# Minibinder variants against halobacterial nucleoid protein MC1

Target, nucleoid protein MC1 from Halobacteria: MVREDGKRNFALRDTDGTEDSVFSGSTPRQAALKAARRLESVGESEDAAPRSEIRLREKGTDKVHVYEAWAWESNSPDDKPDWMPAEITQANVAKQGIEHLESR

Starting minibinder, 76 residues: SLEEEAAYDDAHEGTREGQMRELRRLTRKLAKKSKRAARWMRRLLANPKYSPDYIMNLFDMEEAHVEAELRARAAQ

Folding the sequences together gives this model.
Amino acid sequence: MVREDGKRNFALRDTDGTEDSVFSGSTPRQAALKAARRLESVGESEDAAPRSEIRLREKGTDKVHVYEAWAWESNSPDDKPDWMPAEITQANVAKQGIEHLESR
Amino acid sequence: SLEEEAAYDDAHEGTREGQMRELRRLTRKLAKKSKRAARWMRRLLANPKYSPDYIMNLFDMEEAHVEAELRARAAQ
């Protein structure tokens, strides 16, 4: 379901089904990348980055998008705006699938 | 339709073509909020040394910054 300027909202699910954080995105992948950049474990490089699972429920639905996610320290581009730090957290995600919550 | 565009984007979210299409669309929307930010994003998209994944990370940072600036100005 597409809302607000083509943006969609995705709730980050904890292992016990708690949903405390919401990430917006035009796709589930964009929201997953936002969530991945908030991972507590961050590698020195992509190859060293620990892998985690991110589960995002599209709000207004029972659809849960499942991604493998990892984040690492990277450099911003040379022509970056002044407010952007020279070192940034970069992330990547790999789609694992879609699960549907049981409706009752 | 918006629903057809979303389905296409979801189906192609992991491909280079899909990511570039999404980034170009997002950049057009960003331009409505900040012409400066959109100009920078377009330069990144035109540079073949930057991958779409890298540019998407930068887009998210730029968009968040633009939105924070707009909120701060509205509160003054």
């Amino acid at each position: 379901m597409v809302r607000e300027d083509g943006k969609r909202n995705f709730a980050l699910r904890d292992t016990d089904g708690t949903e405390d954080s919401v990430f917006s995105g035009s796709t589930p992948r964009q929201a997953a990348l936002k969530a991945a950049r908030r991972l507590e474990s961050v590698g020195e490089s992509e190859d060293a980055a620990p892998r985690s699972e991110i589960r995002l429920r599209e709000k207004g639905t029972d659809k849960v998008h499942v991604y493998e996610a990892w984040a690492w320290e990277s450099n911003s581009p040379d022509d970056k705006p002044d407010w952007m730090p020279a070192e940034i957290t970069q992330a990547n995600v790999a789609k694992q699938g879609i699960e549907h919550l049981e409706s009752r | 339709s918006l629903e057809e565009e979303a389905a296409y984007d979801d189906a192609h979210e992991g491909t280079r073509e899909g990511q570039m299409r999404e980034l170009r669309r997002l950049t057009r929307k960003l331009a409505k909020k900040s012409k400066r930010a959109a100009r920078w994003m377009r330069r990144l998209l035109a540079n073949p040394k930057y991958s779409p994944d890298y540019i998407m990370n930068l887009f998210d940072m730029e968009e968040a910054h633009v939105e924070a600036e707009l909120r701060a100005r509205a509160a003054q």

The site on MC1 included a largely basic helical face (R29, Q30, K34, R37), a loop rich in nonpolar side chains (P77, P81, W83, M84), the strand from I88 to N92, and residues near the N-terminus. Binder helix 4 lay across the helical face, strand and loop, while helix 3 met the loop. Helices 1 and 2 reached the target's N-terminal region and S26 to P28.

All structures and effects on binding came from computational prediction, and none was measured. Each variant was made from the incumbent, the best design at that point, and compared with it.

## 1. A6->Y/Y54->L

A6->Y/Y54->L had no predicted effect on binding to MC1. In helix 1, tyrosine packed against target V2 and R8, which alanine had only grazed. In helix 4, L54 kept the contact with target Q90 but lost P77 and the hydrogen bond to the N75 backbone. A gain may have offset a loss, or neither mattered much. Neither substitution was kept.

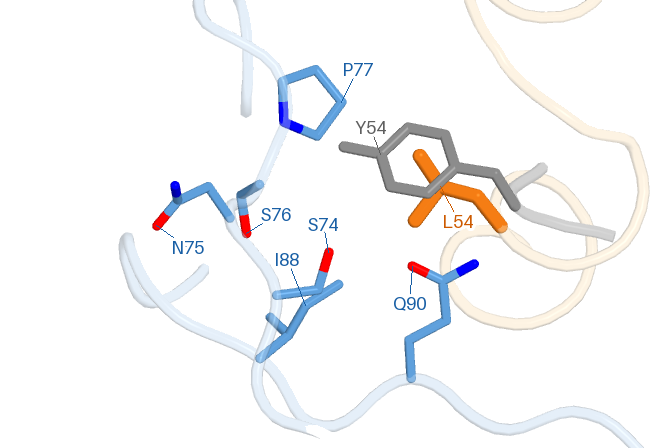
Y54->L near target N75, P77 and Q90, with the old side chain gray, the new one orange and target residues blue. In every panel, a dashed line is a polar contact in that particular model; the text follows the consensus of the predictions, so the two can differ.

## 2. E22->D

With E22->D, the binder was predicted to bind MC1 much like the incumbent. The shorter acid in helix 2 still hydrogen-bonded to target S26 but no longer to T27, suggesting that the T27 bond contributed little. E22 stayed.

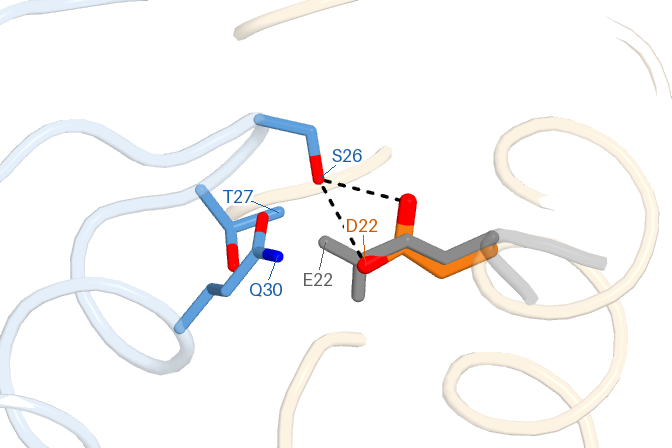
E22->D beside target S26, T27 and Q30.

## 3. K29->R

Relative to the incumbent, K29->R strengthened the predicted association with MC1 and was carried forward. The helix 2 lysine had hydrogen-bonded to the backbone of target D5, whereas arginine only brushed D5 and G6. Elsewhere, binder E13 gained packing against target Y67, and binder K33 came near the like-charged target K7. These contacts did not readily explain the improvement.

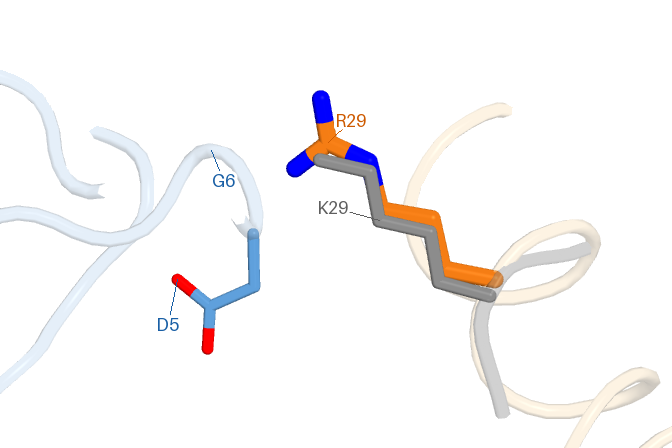
Binder K29->R beside target D5 and G6.

## 4. Q19->W

Q19->W was predicted to be unfavorable for binding and was dropped. In helix 2, glutamine had scarcely reached target R29, and tryptophan packed against it. Contacts formed elsewhere with target P77 and N92, but binder D10 lost its packing on target P28, and binder E22 its hydrogen bond to target S26. The bulky ring may have made room for itself by shifting its neighbors.

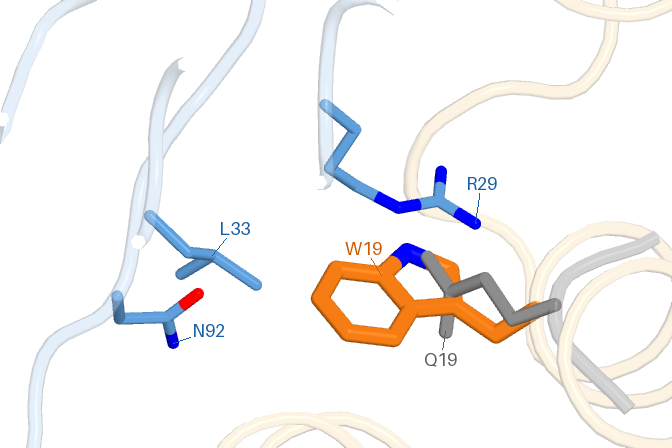
Q19->W with target R29, L33 and N92.

## 5. Q19->D

With Q19->D, the binder was expected to hold MC1 more loosely, so Q19 stayed. Aspartate turned the faint contact with target R29 into a salt bridge. However, the hydrogen bond from binder E22 to target S26 disappeared again, as did a salt bridge from binder E67 to target K7. Stripping water from a short, charged side chain may have cost more than the new pairing repaid.

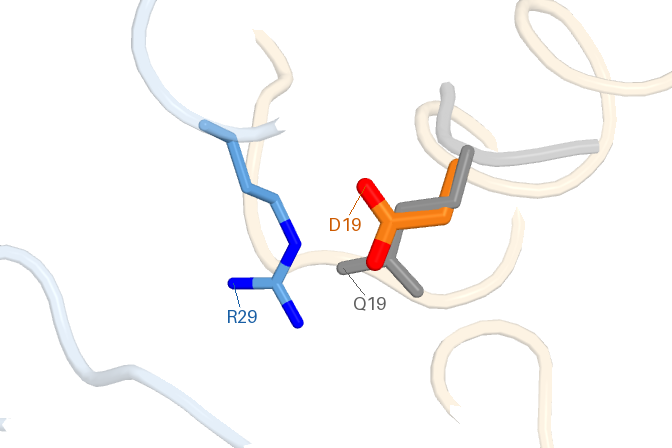
Q19->D beside target R29.

## 6. D53->N

Compared with the incumbent, D53->N strengthened the modelled association and was kept. This helix 4 residue exchanged its salt bridge with target R29 for a hydrogen bond and added another to the backbone of target A91. Packing against target P77 passed from binder Y54 to L44. A neutral side chain plausibly suited this spot beside the target strand, being less costly to bury than a carboxylate.

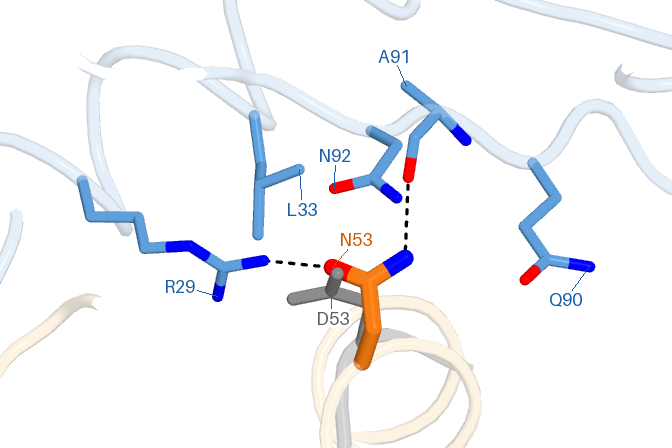
D53->N among target R29, L33, A91 and N92.

## 7. E22->V/D60->N

E22->V/D60->N was computed to be favorable, and both substitutions entered the incumbent. V22 gave up the hydrogen bonds to target S26 and T27 but still packed against T27, while binder R25 and L26 picked up S26. In helix 4, N60 retained target Q30 and K34 but lost the salt bridge and packing with R37. Shedding partly buried acids may have helped, though neither substitution could be credited separately.

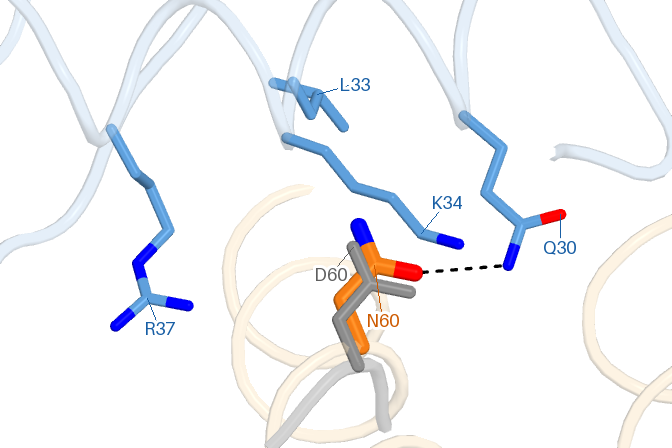
D60->N facing target Q30, L33, K34 and R37.

## 8. L2->E/Y54->F

The L2->E/Y54->F variant was predicted to bind about as tightly as the incumbent and was not kept. In helix 1, L2 had rested against target E4, whereas glutamate found no lasting partner. Lacking the hydroxyl, F54 lost the bond to the target N75 backbone, but its ring packed against P77 as well as Q90. That hydrogen bond appeared dispensable.

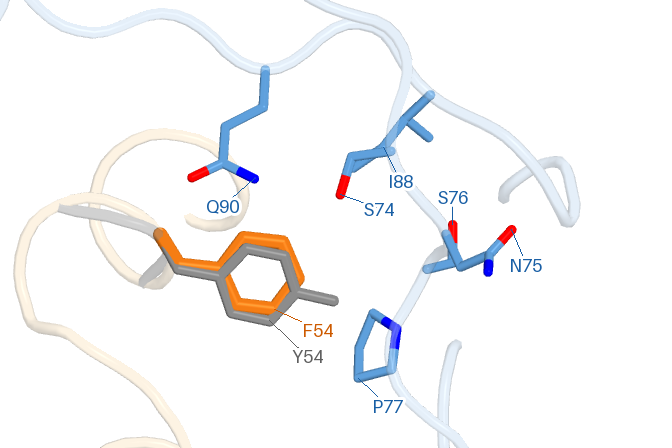
Y54->F near target N75, P77 and Q90.

## 9. N57->R

Relative to the incumbent, N57->R weakened the predicted association and was discarded. In helix 4, asparagine had packed against target Q90 and hydrogen-bonded to the A91 backbone. Arginine kept Q90, bonded to the T89 backbone instead and lay against target R37. Repulsion between the two arginines was a likely cause, perhaps compounded by binder R25 and L26 losing target S26.

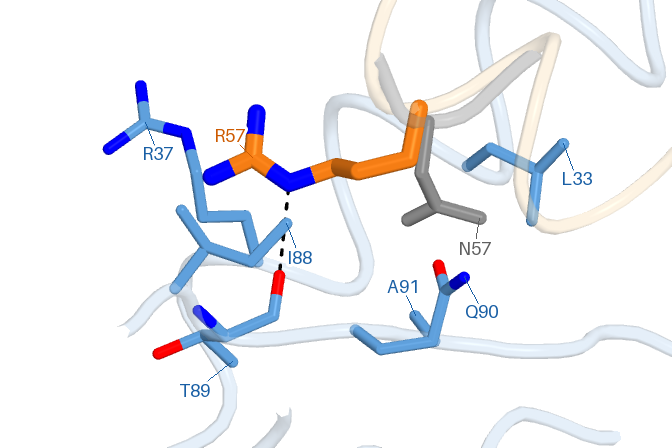
N57->R among target R37, T89, Q90 and A91.

## 10. R43->H

R43->H had no appreciable effect on computed binding. In helix 3, histidine replaced the salt bridge to target D79 with a hydrogen bond, and binder W40 lost one of its bonds to the same residue. A full positive charge seemed unnecessary here. R43 remained.

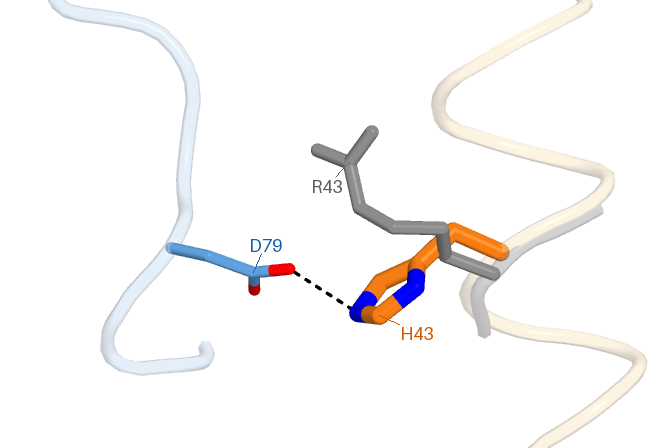
R43->H beside target D79.

## 11. L2->E

With L2->E alone, the binder was expected to bind much as the incumbent did. Packing against target E4 gave way to a glancing contact with target R3, suggesting that this end of helix 1 carried little of the interface. L2 was retained.

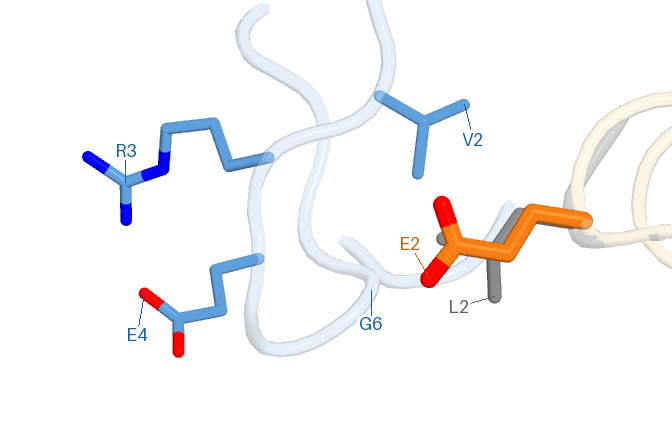
L2->E near target V2, R3, E4 and G6.

## 12. R25->A/L44->F

Against the incumbent, R25->A/L44->F left the modelled association essentially unaltered and was not adopted. Alanine removed a hydrogen bond from helix 2 to target S26. In helix 3, F44 sat on target P77 as leucine had, while binder W40 lost that proline and binder Y54 gained it. The larger ring seemed to redistribute the packing without improving it.

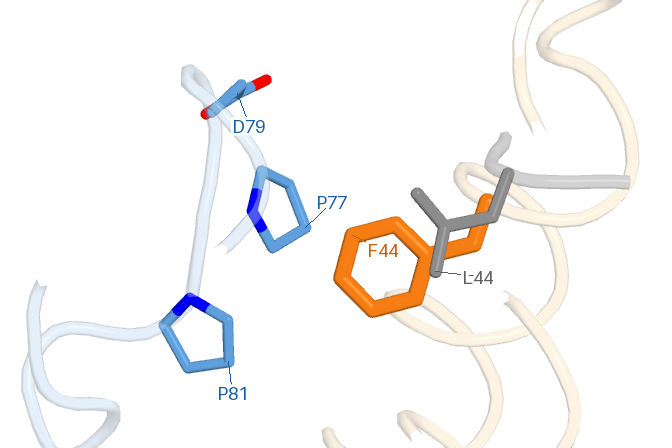
L44->F with target P77, D79 and P81.

## 13. L2->E/M61->I

L2->E/M61->I was neutral for predicted binding, and the incumbent stood. Glutamate again gave up the contact with target E4. In helix 4, isoleucine met the same target residues as methionine: R37, W83, M84 and I88. This mostly nonpolar patch apparently accepted either hydrophobic shape, although binder L58 lost touch with target M84.

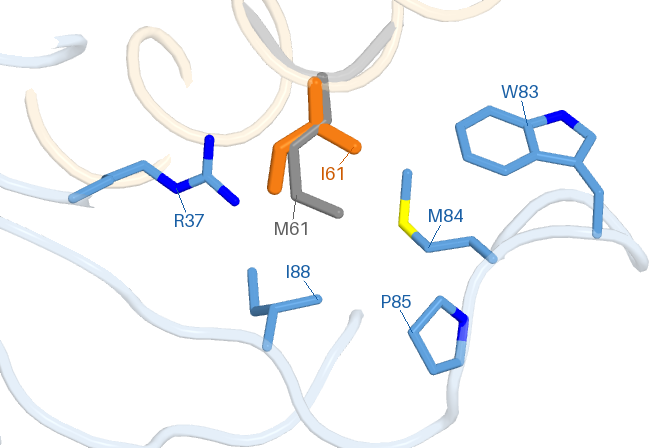
M61->I against target R37, W83, M84 and I88.

## 14. R25->A/N53->L

Carrying R25->A/N53->L, the binder was predicted to hold MC1 about as well as the incumbent, which stayed. A25 again lost target S26. L53 gave up the hydrogen bonds to target R29 and A91 and packed against L33 as well as N92. This tolerance suggested that the earlier gain at position 53 owed more to removing the charge than to particular hydrogen bonds.

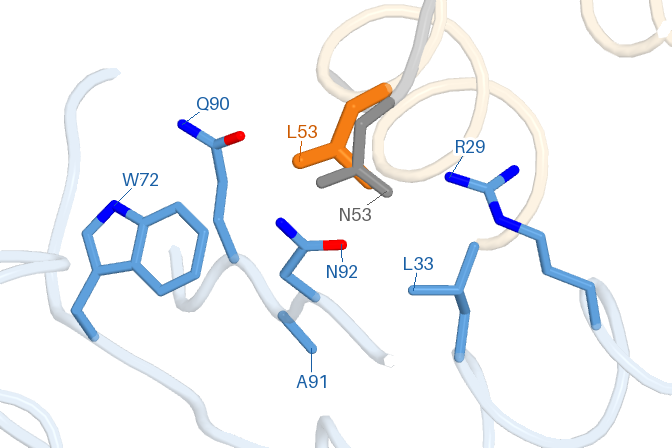
N53->L among target R29, L33, A91 and N92.

## 15. L26->N/M61->I

Relative to the incumbent, L26->N/M61->I did not appreciably alter the computed association and was set aside. In helix 2, N26 replaced packing against target S26 with hydrogen bonds to S26 and Q30, while binder R25 lost its own bond to S26. I61 preserved methionine's partners. The new polar contacts may simply have replaced others of similar value.

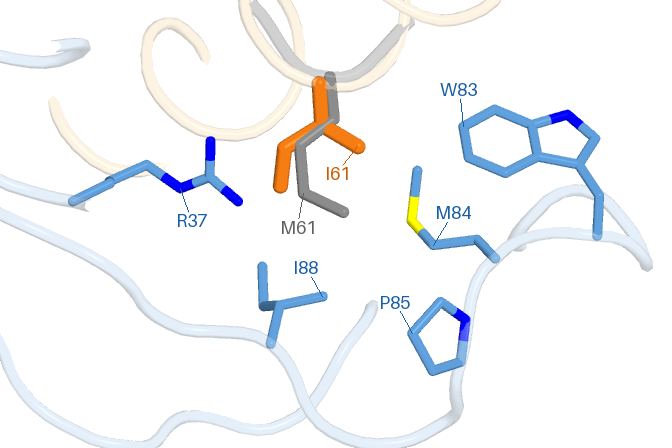
M61->I with target R37, W83, M84, P85 and I88.

## 16. Q19->M

Q19->M had no clear effect on predicted binding and was not kept. Glutamine packed against target R29 in this incumbent, and methionine only skimmed it. Unlike tryptophan and aspartate, which were tried on an earlier incumbent, methionine resembles glutamine in being both slender and uncharged. That may explain why it was tolerated.

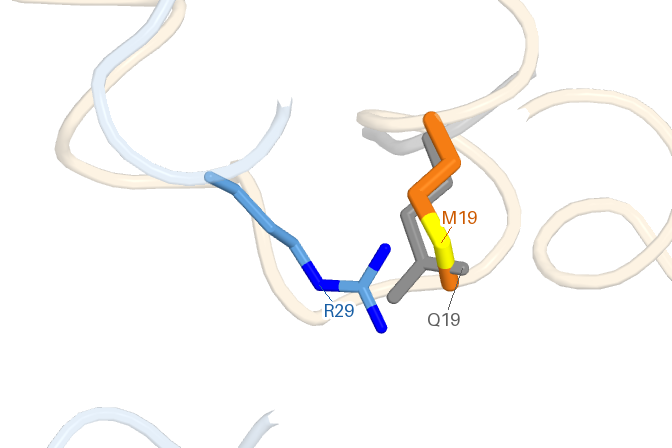
Q19->M beside target R29.

## 17. E63->G/H65->D

With E63->G/H65->D, the binder was predicted to bind more loosely, and the pair was rejected. Glycine lost the hydrogen bond to target Q30 and the salt bridge to K34, while aspartate lost histidine's packing against target W83. Glycine could also have destabilized helix 4. Either substitution, or both, may have been responsible.

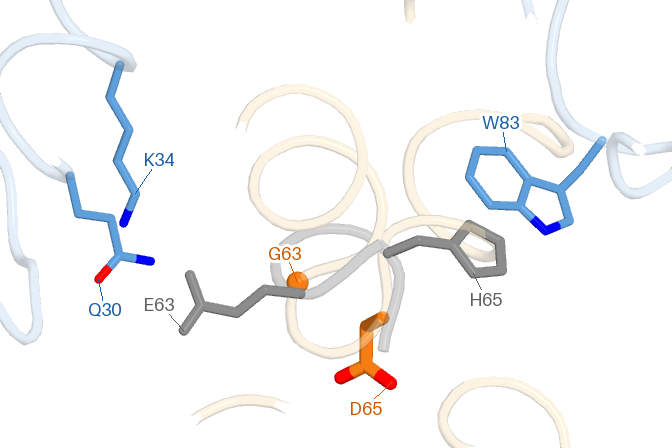
E63->G/H65->D with target Q30, K34 and W83.

## The resulting design

The best design overall was variant 7, which carried E22->V/K29->R/D53->N/D60->N. Its predicted binding was far better than that of the start, and its interface was modelled with confidence.

Final sequence: SLEEEAAYDDAHEGTREGQMRVLRRLTRRLAKKSKRAARWMRRLLANPKYSPNYIMNLFNMEEAHVEAELRARAAQ

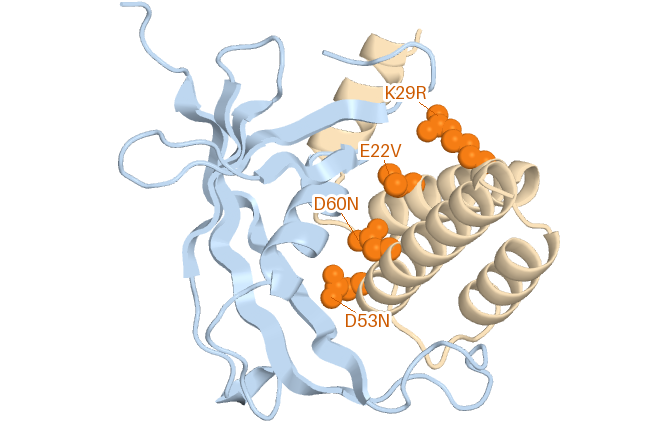
The final complex, with the target pale blue, the binder pale orange and side chains that differ from the start as orange spheres.

## What the predictions favored against MC1

Helix 4 carried much of the interface. Despite the target's basic face, the predictions favored an uncharged residue at binder position 53, either asparagine or, in a paired variant, leucine. They also favored V22 and N60, taken together, over the original acids. N57 supplied a small amide for the target strand's backbone, and position 61 accepted methionine or isoleucine against target W83, M84 and I88. Binder E63 and H65 were worth keeping as a pair, offering an acid to target K34 and a ring to W83.

Binder W40, Y50 and L58 covered the target's proline-rich loop, while binder D10 and E13 engaged target R8 and Y67, respectively. None was varied, so their importance was inferred from contacts alone. Arginine was preferred to lysine at binder position 29 for unclear reasons, and positions 2, 25, 26, 43, 44 and 54 tolerated the replacements tried.

The predictions argued against arginine at binder position 57, next to target R37, and against a bulky ring or short acid at position 19, where a flexible, neutral side chain fared better. They also cautioned against matching every target arginine with an acid: variants that gave up salt bridges to target R29 or R37 improved, while one that added a bridge to R29 fell behind.